# Minibinder variants against the FMN reductase RutF

The target is the FMN reductase (NADH) RutF.

Target sequence: MQMMSLEKEAAMETKTAEQRSLDYRNAMARLGAAVNIVTTDGAAGRAGFAATAVCSVSDNPPTLLVCLNRNASAYKVVKANGVICINTLAAHHEVLSTLFGGKTPAEERFAAGSWGVLETGAPVLEDALVSFDCRIREAHDGGTHDILICTVVDMKINAGDEALMYFNRRYRVL

Starting minibinder: HNFDGLSPKARAYAQAQLAEEARYRALFREDLAARGLDPGDYSETELEQLFQQFLEEHYPEYESDPEH

Here is the predicted structure of the unmutated complex.
């Protein structure tokens, strides 16, 4: 493309913006990550979603972050309840992750697992590798996502030895 | 894929999601063939990136990745 007409520049810019987004997603697919199911329950109801954007912030006090898509069906429920549980998935949870990451209705998603509670009332996956029971402390503007800074108020560590990972847009077992 | 322990409804939703992805991957393979491109000439990573480009161009409403 050697022409610099306004119409061709606009077409290039639109295509470039879409291509930049695709390039970024392709790059992020190379960053292998643990798969989690993030859940909430409370006055606004029960919801959950699959997530890889979870990171420790501090061990004193125990603090993590989760990125929550503002367009996700769970968004307003999570924000209104103010509590979440982060359930880190074991190797056998691939199908459960698929359900929580897709269009399956919430009732059917939750029916596919076994859930308890700890301190907040957010659903705790009984056979997760670990569950982090959290209260949302802060929400920061990340653009398309909120960055939720969460205080970990309780945890449950289970015996599983194989993690469910997402790499190159495929589930992997580590 | 392991569907053990799923209710019949949850199993049906999971199977439908996997079948939908398989259909789009088949359309992608047909597109490659129409363009004279052999999947065997590409790494797994290259094929996945070509597939995502194919989806963006032809089926932008389809989301193949879980939310992050």

All structures and binding outcomes here are computed predictions, untested by experiment.

## 1. Y13R

Mutation Y13R, in the binder's first helix, makes the modelled interaction weaker than in the starting design. Tyr13 lies against target Thr104, Pro105 and Glu108. Arginine could in principle pair with that glutamate, but the variant cannot be placed reliably on the target, so its contacts are unknown. The patch probably prefers a flat ring. The starting design remains the template, the best design so far, on which the next variant is built.

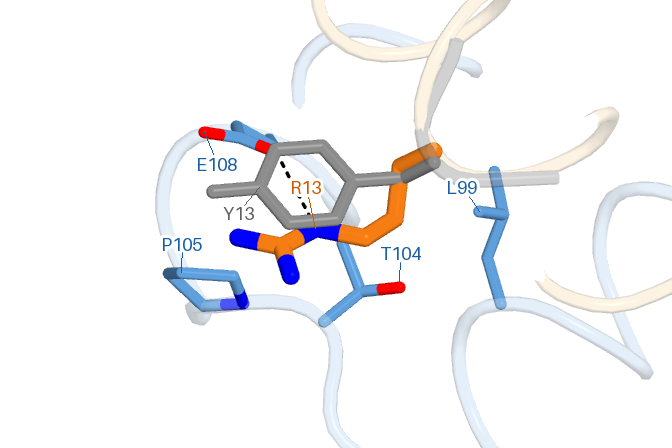
Y13R, with the old side chain in gray, the new one in orange, and target Leu99, Thr104, Pro105 and Glu108 in blue. Only one of the repeated predictions is pictured each time, with dashes for its possible hydrogen bonds; some don't hold up in repeat predictions, and the text doesn't count them.

## 2. K9S

With K9S, also in the first helix, computed binding stays about the same. Lys9 rests against target Glu108, and serine hydrogen-bonds to that residue instead. One modest contact seems to substitute for another, and the template keeps lysine.

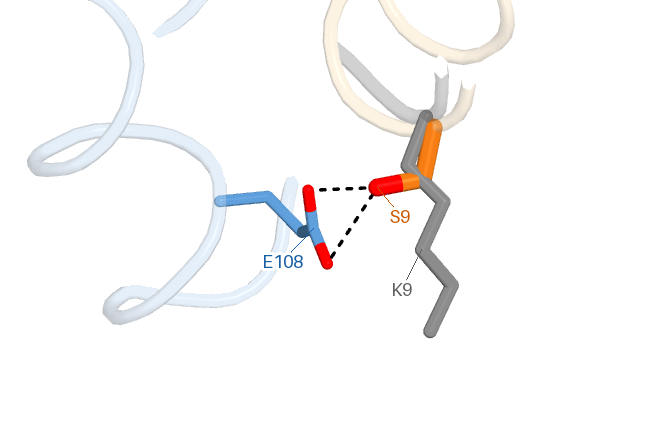
K9S beside target Glu108.

## 3. S64L

S64L, in the binder's C-terminal loop, leaves the modelled interaction essentially unchanged. Serine has no consistent partner, and leucine only grazes target Tyr166. Binder His68 gains a backbone hydrogen bond to target His145, without evident benefit. A hydrophobic side chain generally needs to be buried to help, and this one is not kept.

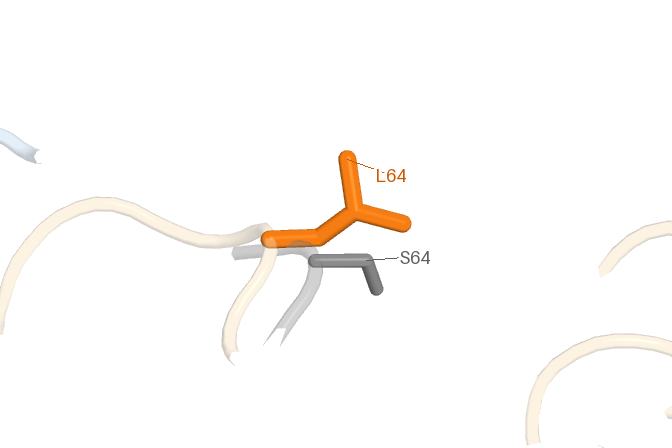
S64L, with no target residue near enough to be drawn.

## 4. Y13R and H68Q

Computed binding goes down when Y13R is combined with H68Q at the binder's C-terminus. In the template, Tyr13 covers target Thr104, Pro105 and Glu108, while His68 brushes target residues 50 to 53 and His145. Again the variant has no trustworthy placement. Y13R does the same alone, so it is the likely cause, and neither mutation is retained.

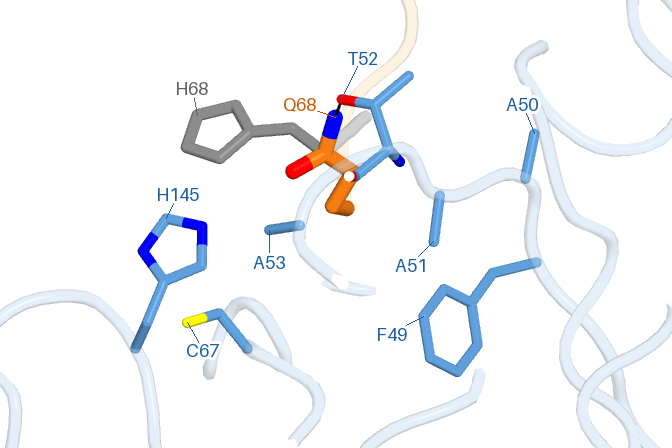
H68Q near target Phe49, Ala50, Ala51, Thr52, Ala53 and His145.

## 5. H1Y and E67Q

H1Y and E67Q, at opposite ends of the binder, together make little difference to computed binding. His1 hardly reaches target Glu94, whereas tyrosine lies against both Glu94 and Val95. At binder position 67, faint contacts with target Ala50, Ala51, Asn69 and Gly101 give way to firmer ones with Thr52 and Tyr166. The closer contacts do not explain the flat result, and the template stands.

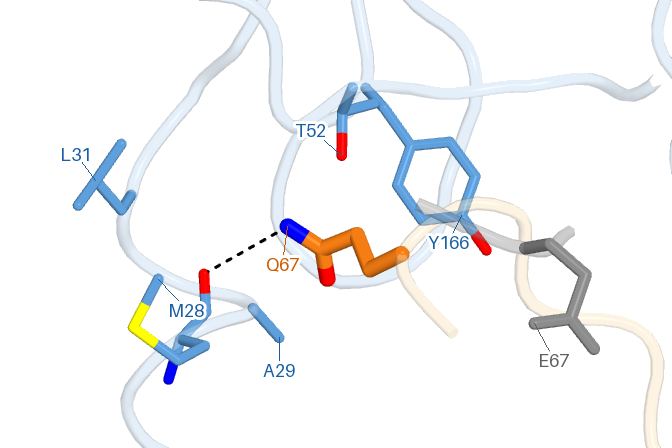
E67Q near target Thr52 and Tyr166, with the old binder superimposed on the new pose.

## 6. S7P

The modelled interaction gets much stronger with S7P, in the loop before the binder's first helix. Serine only skims target Glu108, while proline settles against target Ala111. Elsewhere, binder Gln17 loses its hydrogen bond to target Thr104.

So small a nonpolar contact seems insufficient for so large a gain. Proline also restricts the backbone, and may hold the entry to the helix in a shape that suits the target. This variant becomes the template.

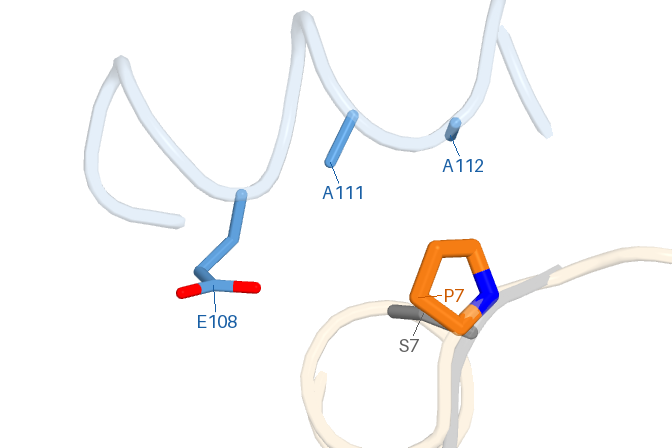
S7P beside target Glu108, Ala111 and Ala112.

## 7. H68Q

Made alone on the new template, H68Q leaves computed binding about level. Here His68 leans on target Phe49. Glutamine instead hydrogen-bonds to target Thr52 and the backbone of Ala53, with further backbone hydrogen bonds to target Asn69 and His145. Polar groups must give up water to form such bonds, which may cancel the benefit. Histidine stays.

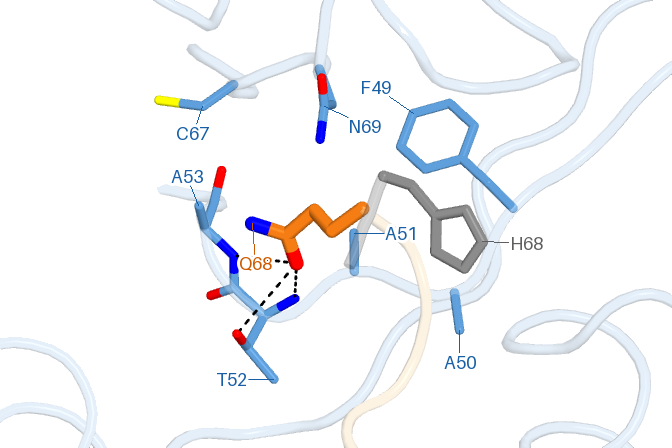
H68Q among target Phe49, Thr52, Ala53 and Asn69.

## 8. E67F

Computed binding goes up with E67F, in the C-terminal loop. Glutamate makes only glancing contact with target Asn69, but phenylalanine nestles among target Val35, Ala50, Ala51, Thr52, Tyr166 and Tyr171. Binder His1 also gains a hydrogen bond to target Glu94.

This largely nonpolar pocket appears to reward burial of a hydrophobic ring. Removing the charge is probably not enough, since the earlier variant containing Gln67 brings no gain. Phe67 joins Pro7 in the template.

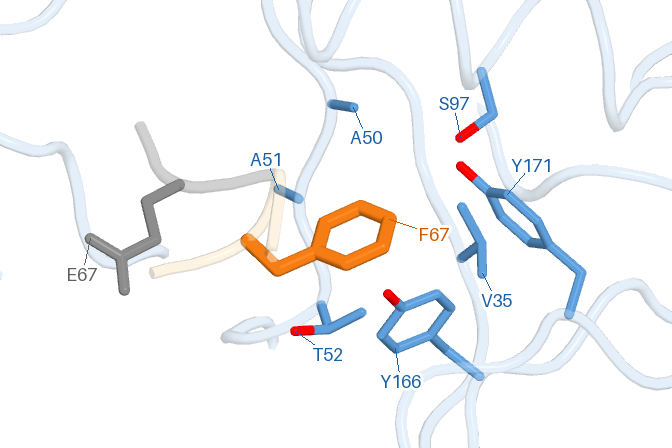
E67F among target Val35, Ala50, Ala51, Thr52, Tyr166 and Tyr171.

## 9. F67W

Enlarging that ring with F67W weakens the modelled interaction. Tryptophan touches the same target residues as phenylalanine, so the contacts alone do not account for the drop. The pocket may fit the bulkier indole less well, or leave its polar NH without a partner. The template keeps Phe67.

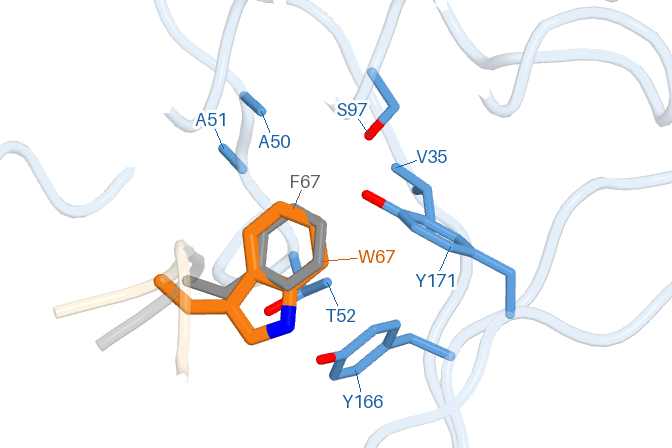
F67W surrounded by target Val35, Ala50, Ala51, Thr52, Tyr166 and Tyr171.

## 10. P7W

P7W, in the N-terminal loop, lowers computed binding. Proline sits snugly on target Ala111, which tryptophan scarcely meets, and the hydrogen bond from binder His1 to target Glu94 disappears. Both small serine and large tryptophan fare worse than proline, suggesting that its shape and rigidity matter more than size. Pro7 is retained.

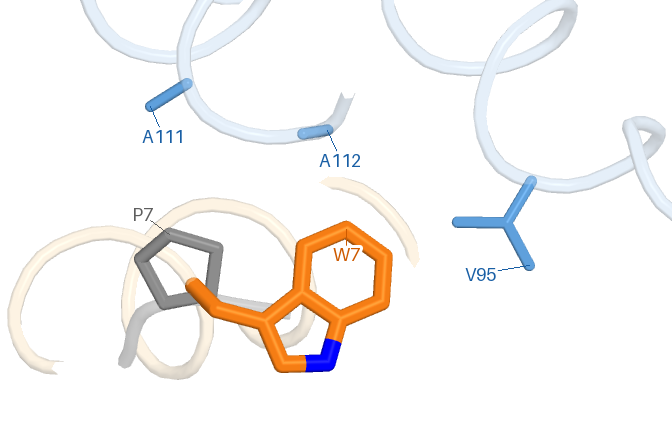
P7W near target Val95, Ala111 and Ala112.

## 11. A14G and E48W

The modelled interaction gets weaker with A14G in the first helix and E48W in the second. Without the alanine methyl group, binder position 14 nearly loses touch with target Leu99, and glycine also tends to destabilize helices. Trp48 lies against target Arg169 as glutamate does, but brings no negative charge to this basic region.

New contacts from binder Leu6 to target Val95 and from binder Ala10 to target Glu108 do not compensate. Either mutation could be responsible, and both are dropped.

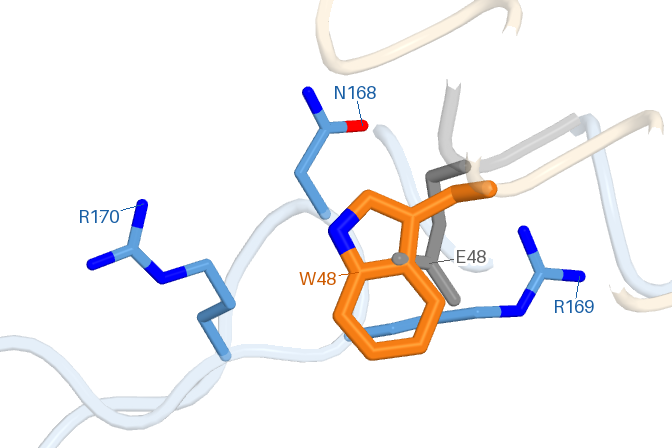
E48W beside target Asn168, Arg169 and Arg170.

## 12. L18Y and Q52D

L18Y in the first helix and Q52D in the second together raise computed binding. Leu18 just reaches target Thr98, whereas tyrosine lies across target Val95 and Thr98 and hydrogen-bonds to Glu94 and Thr98. Asp52 preserves glutamine's contact with target Arg169 and adds salt bridges to it and to target Arg25.

Elsewhere, binder Pro66 gains contact with target Tyr166, binder His1 loses its hydrogen bond to target Glu94, and binder Glu56 loses its salt bridge to target Arg25. A ring bearing a hydroxyl suits a partly polar surface, and an acid suits arginines, so either or both could supply the gain. Both enter the template.

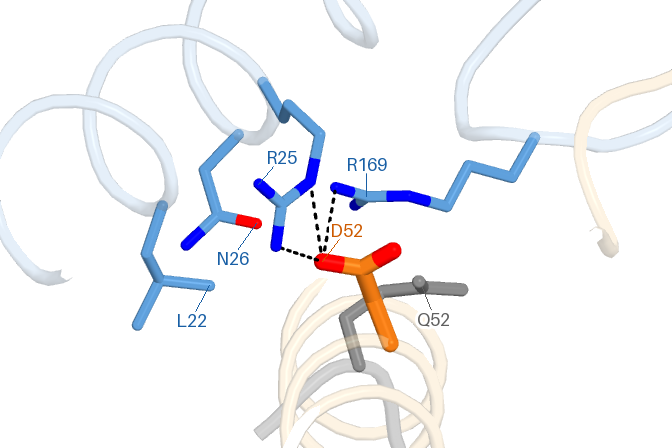
Q52D among target Leu22, Arg25, Asn26 and Arg169.

## 13. Y13F

Computed binding holds roughly steady when Y13F removes the tyrosine hydroxyl. Phenylalanine keeps the contacts with target Thr104, Pro105 and Glu108. Taken with the arginine variants, this suggests that the aromatic ring does the work here. The template continues with tyrosine.

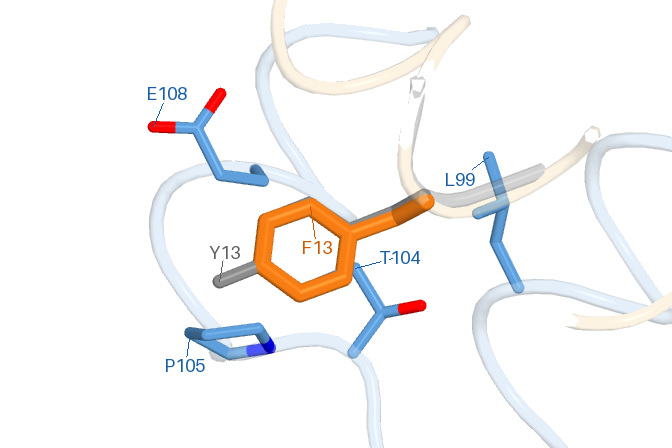
Y13F beside target Leu99, Thr104, Pro105 and Glu108.

## 14. E48W

On its own, E48W makes the modelled interaction weaker. In this template, Glu48 forms a salt bridge with target Arg170, which tryptophan trades for contact with Arg169. Binder Tyr18 also loses its hydrogen bond to target Glu94, and binder Thr45 no longer rests on target Arg30.

In return, binder Arg25 is no longer close to the like-charged target Arg170, and binder His68 gains a backbone hydrogen bond to target His145. Still, both variants containing Trp48 fare worse, consistent with this arginine-rich surface preferring an acid. Glu48 remains.

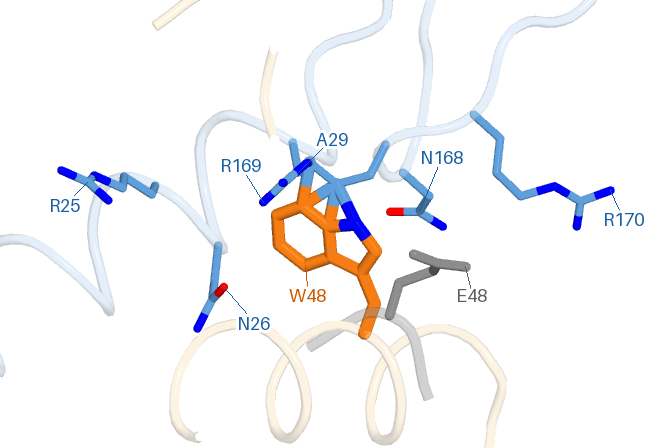
E48W near target Arg25, Asn168, Arg169 and Arg170.

## 15. Q49N

Shortening a second-helix side chain with Q49N has no clear effect on computed binding. Asparagine maintains the contact with target Asn26 and adds a hydrogen bond to target Arg169. As at binder position 68, extra hydrogen bonding brings no apparent advantage, and the mutation is not carried forward.

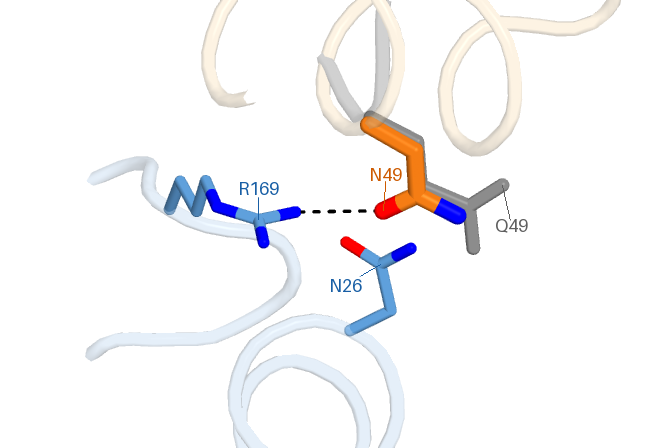
Q49N with target Asn26 and Arg169.

## 16. K9N and D52Y

With K9N in the first helix and D52Y in the second, computed binding goes down. Asn9 keeps lysine's contact with target Glu108 and adds a hydrogen bond. Tyr52 still touches target Arg169 but forfeits the salt bridges to it and to target Arg25. Binder Tyr18 also slips off target Val95.

Binder Glu56 regains its salt bridge to target Arg25, and binder Gln53 hydrogen-bonds to target Gln19, but these do not make up the difference. Since position 9 tolerates serine, losing Asp52 is the likelier cause, although neither mutation is tested alone. The template is unchanged.

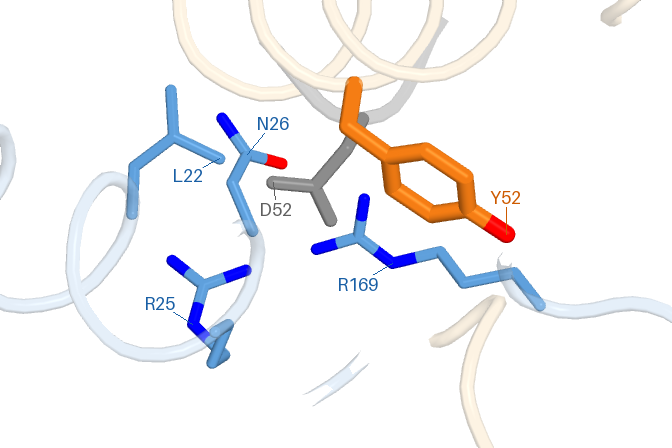
D52Y among target Leu22, Arg25, Asn26 and Arg169.

## What RutF wants from a binder

The best design overall is variant 12, which carries S7P, L18Y, Q52D and E67F. Its interface is confidently predicted, and its computed binding is far stronger than that of the starting design.

Final sequence: HNFDGLPPKARAYAQAQYAEEARYRALFREDLAARGLDPGDYSETELEQLFDQFLEEHYPEYESDPFH

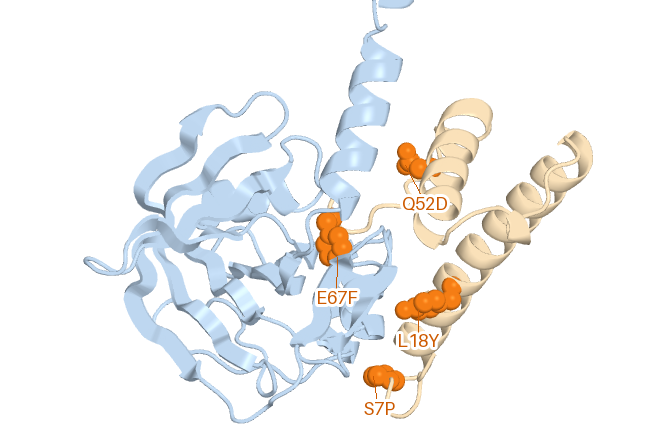
The final complex, with the target in pale blue, the binder in pale orange, and side chains that differ from the start as orange spheres.

The predictions favor close packing along the target's surface from Glu94 to Ala112. On the binder, this means proline at position 7, the largest single gain, and tyrosine or phenylalanine at 13. Ala14 and Tyr18 also appear to suit this surface, although each is changed only alongside another mutation. At binder position 67, the predictions favor phenylalanine for the pocket lined by target Val35, Tyr166 and Tyr171.

They also favor an acidic face on the second helix. Binder Glu44 pairs with target Arg172, binder Glu48 with target Arg170, and binder Asp52 with target Arg25 and Arg169. Of these positions, only 48 is tested in isolation.

Computed binding falls with arginine at binder position 13 and with tryptophan at 7, 48 or 67, so these are best avoided. Glycine at 14 and tyrosine at 52 are suspect on the evidence of paired mutations. Extra hydrogen bonds at positions 9, 49 and 68 offer little predicted benefit.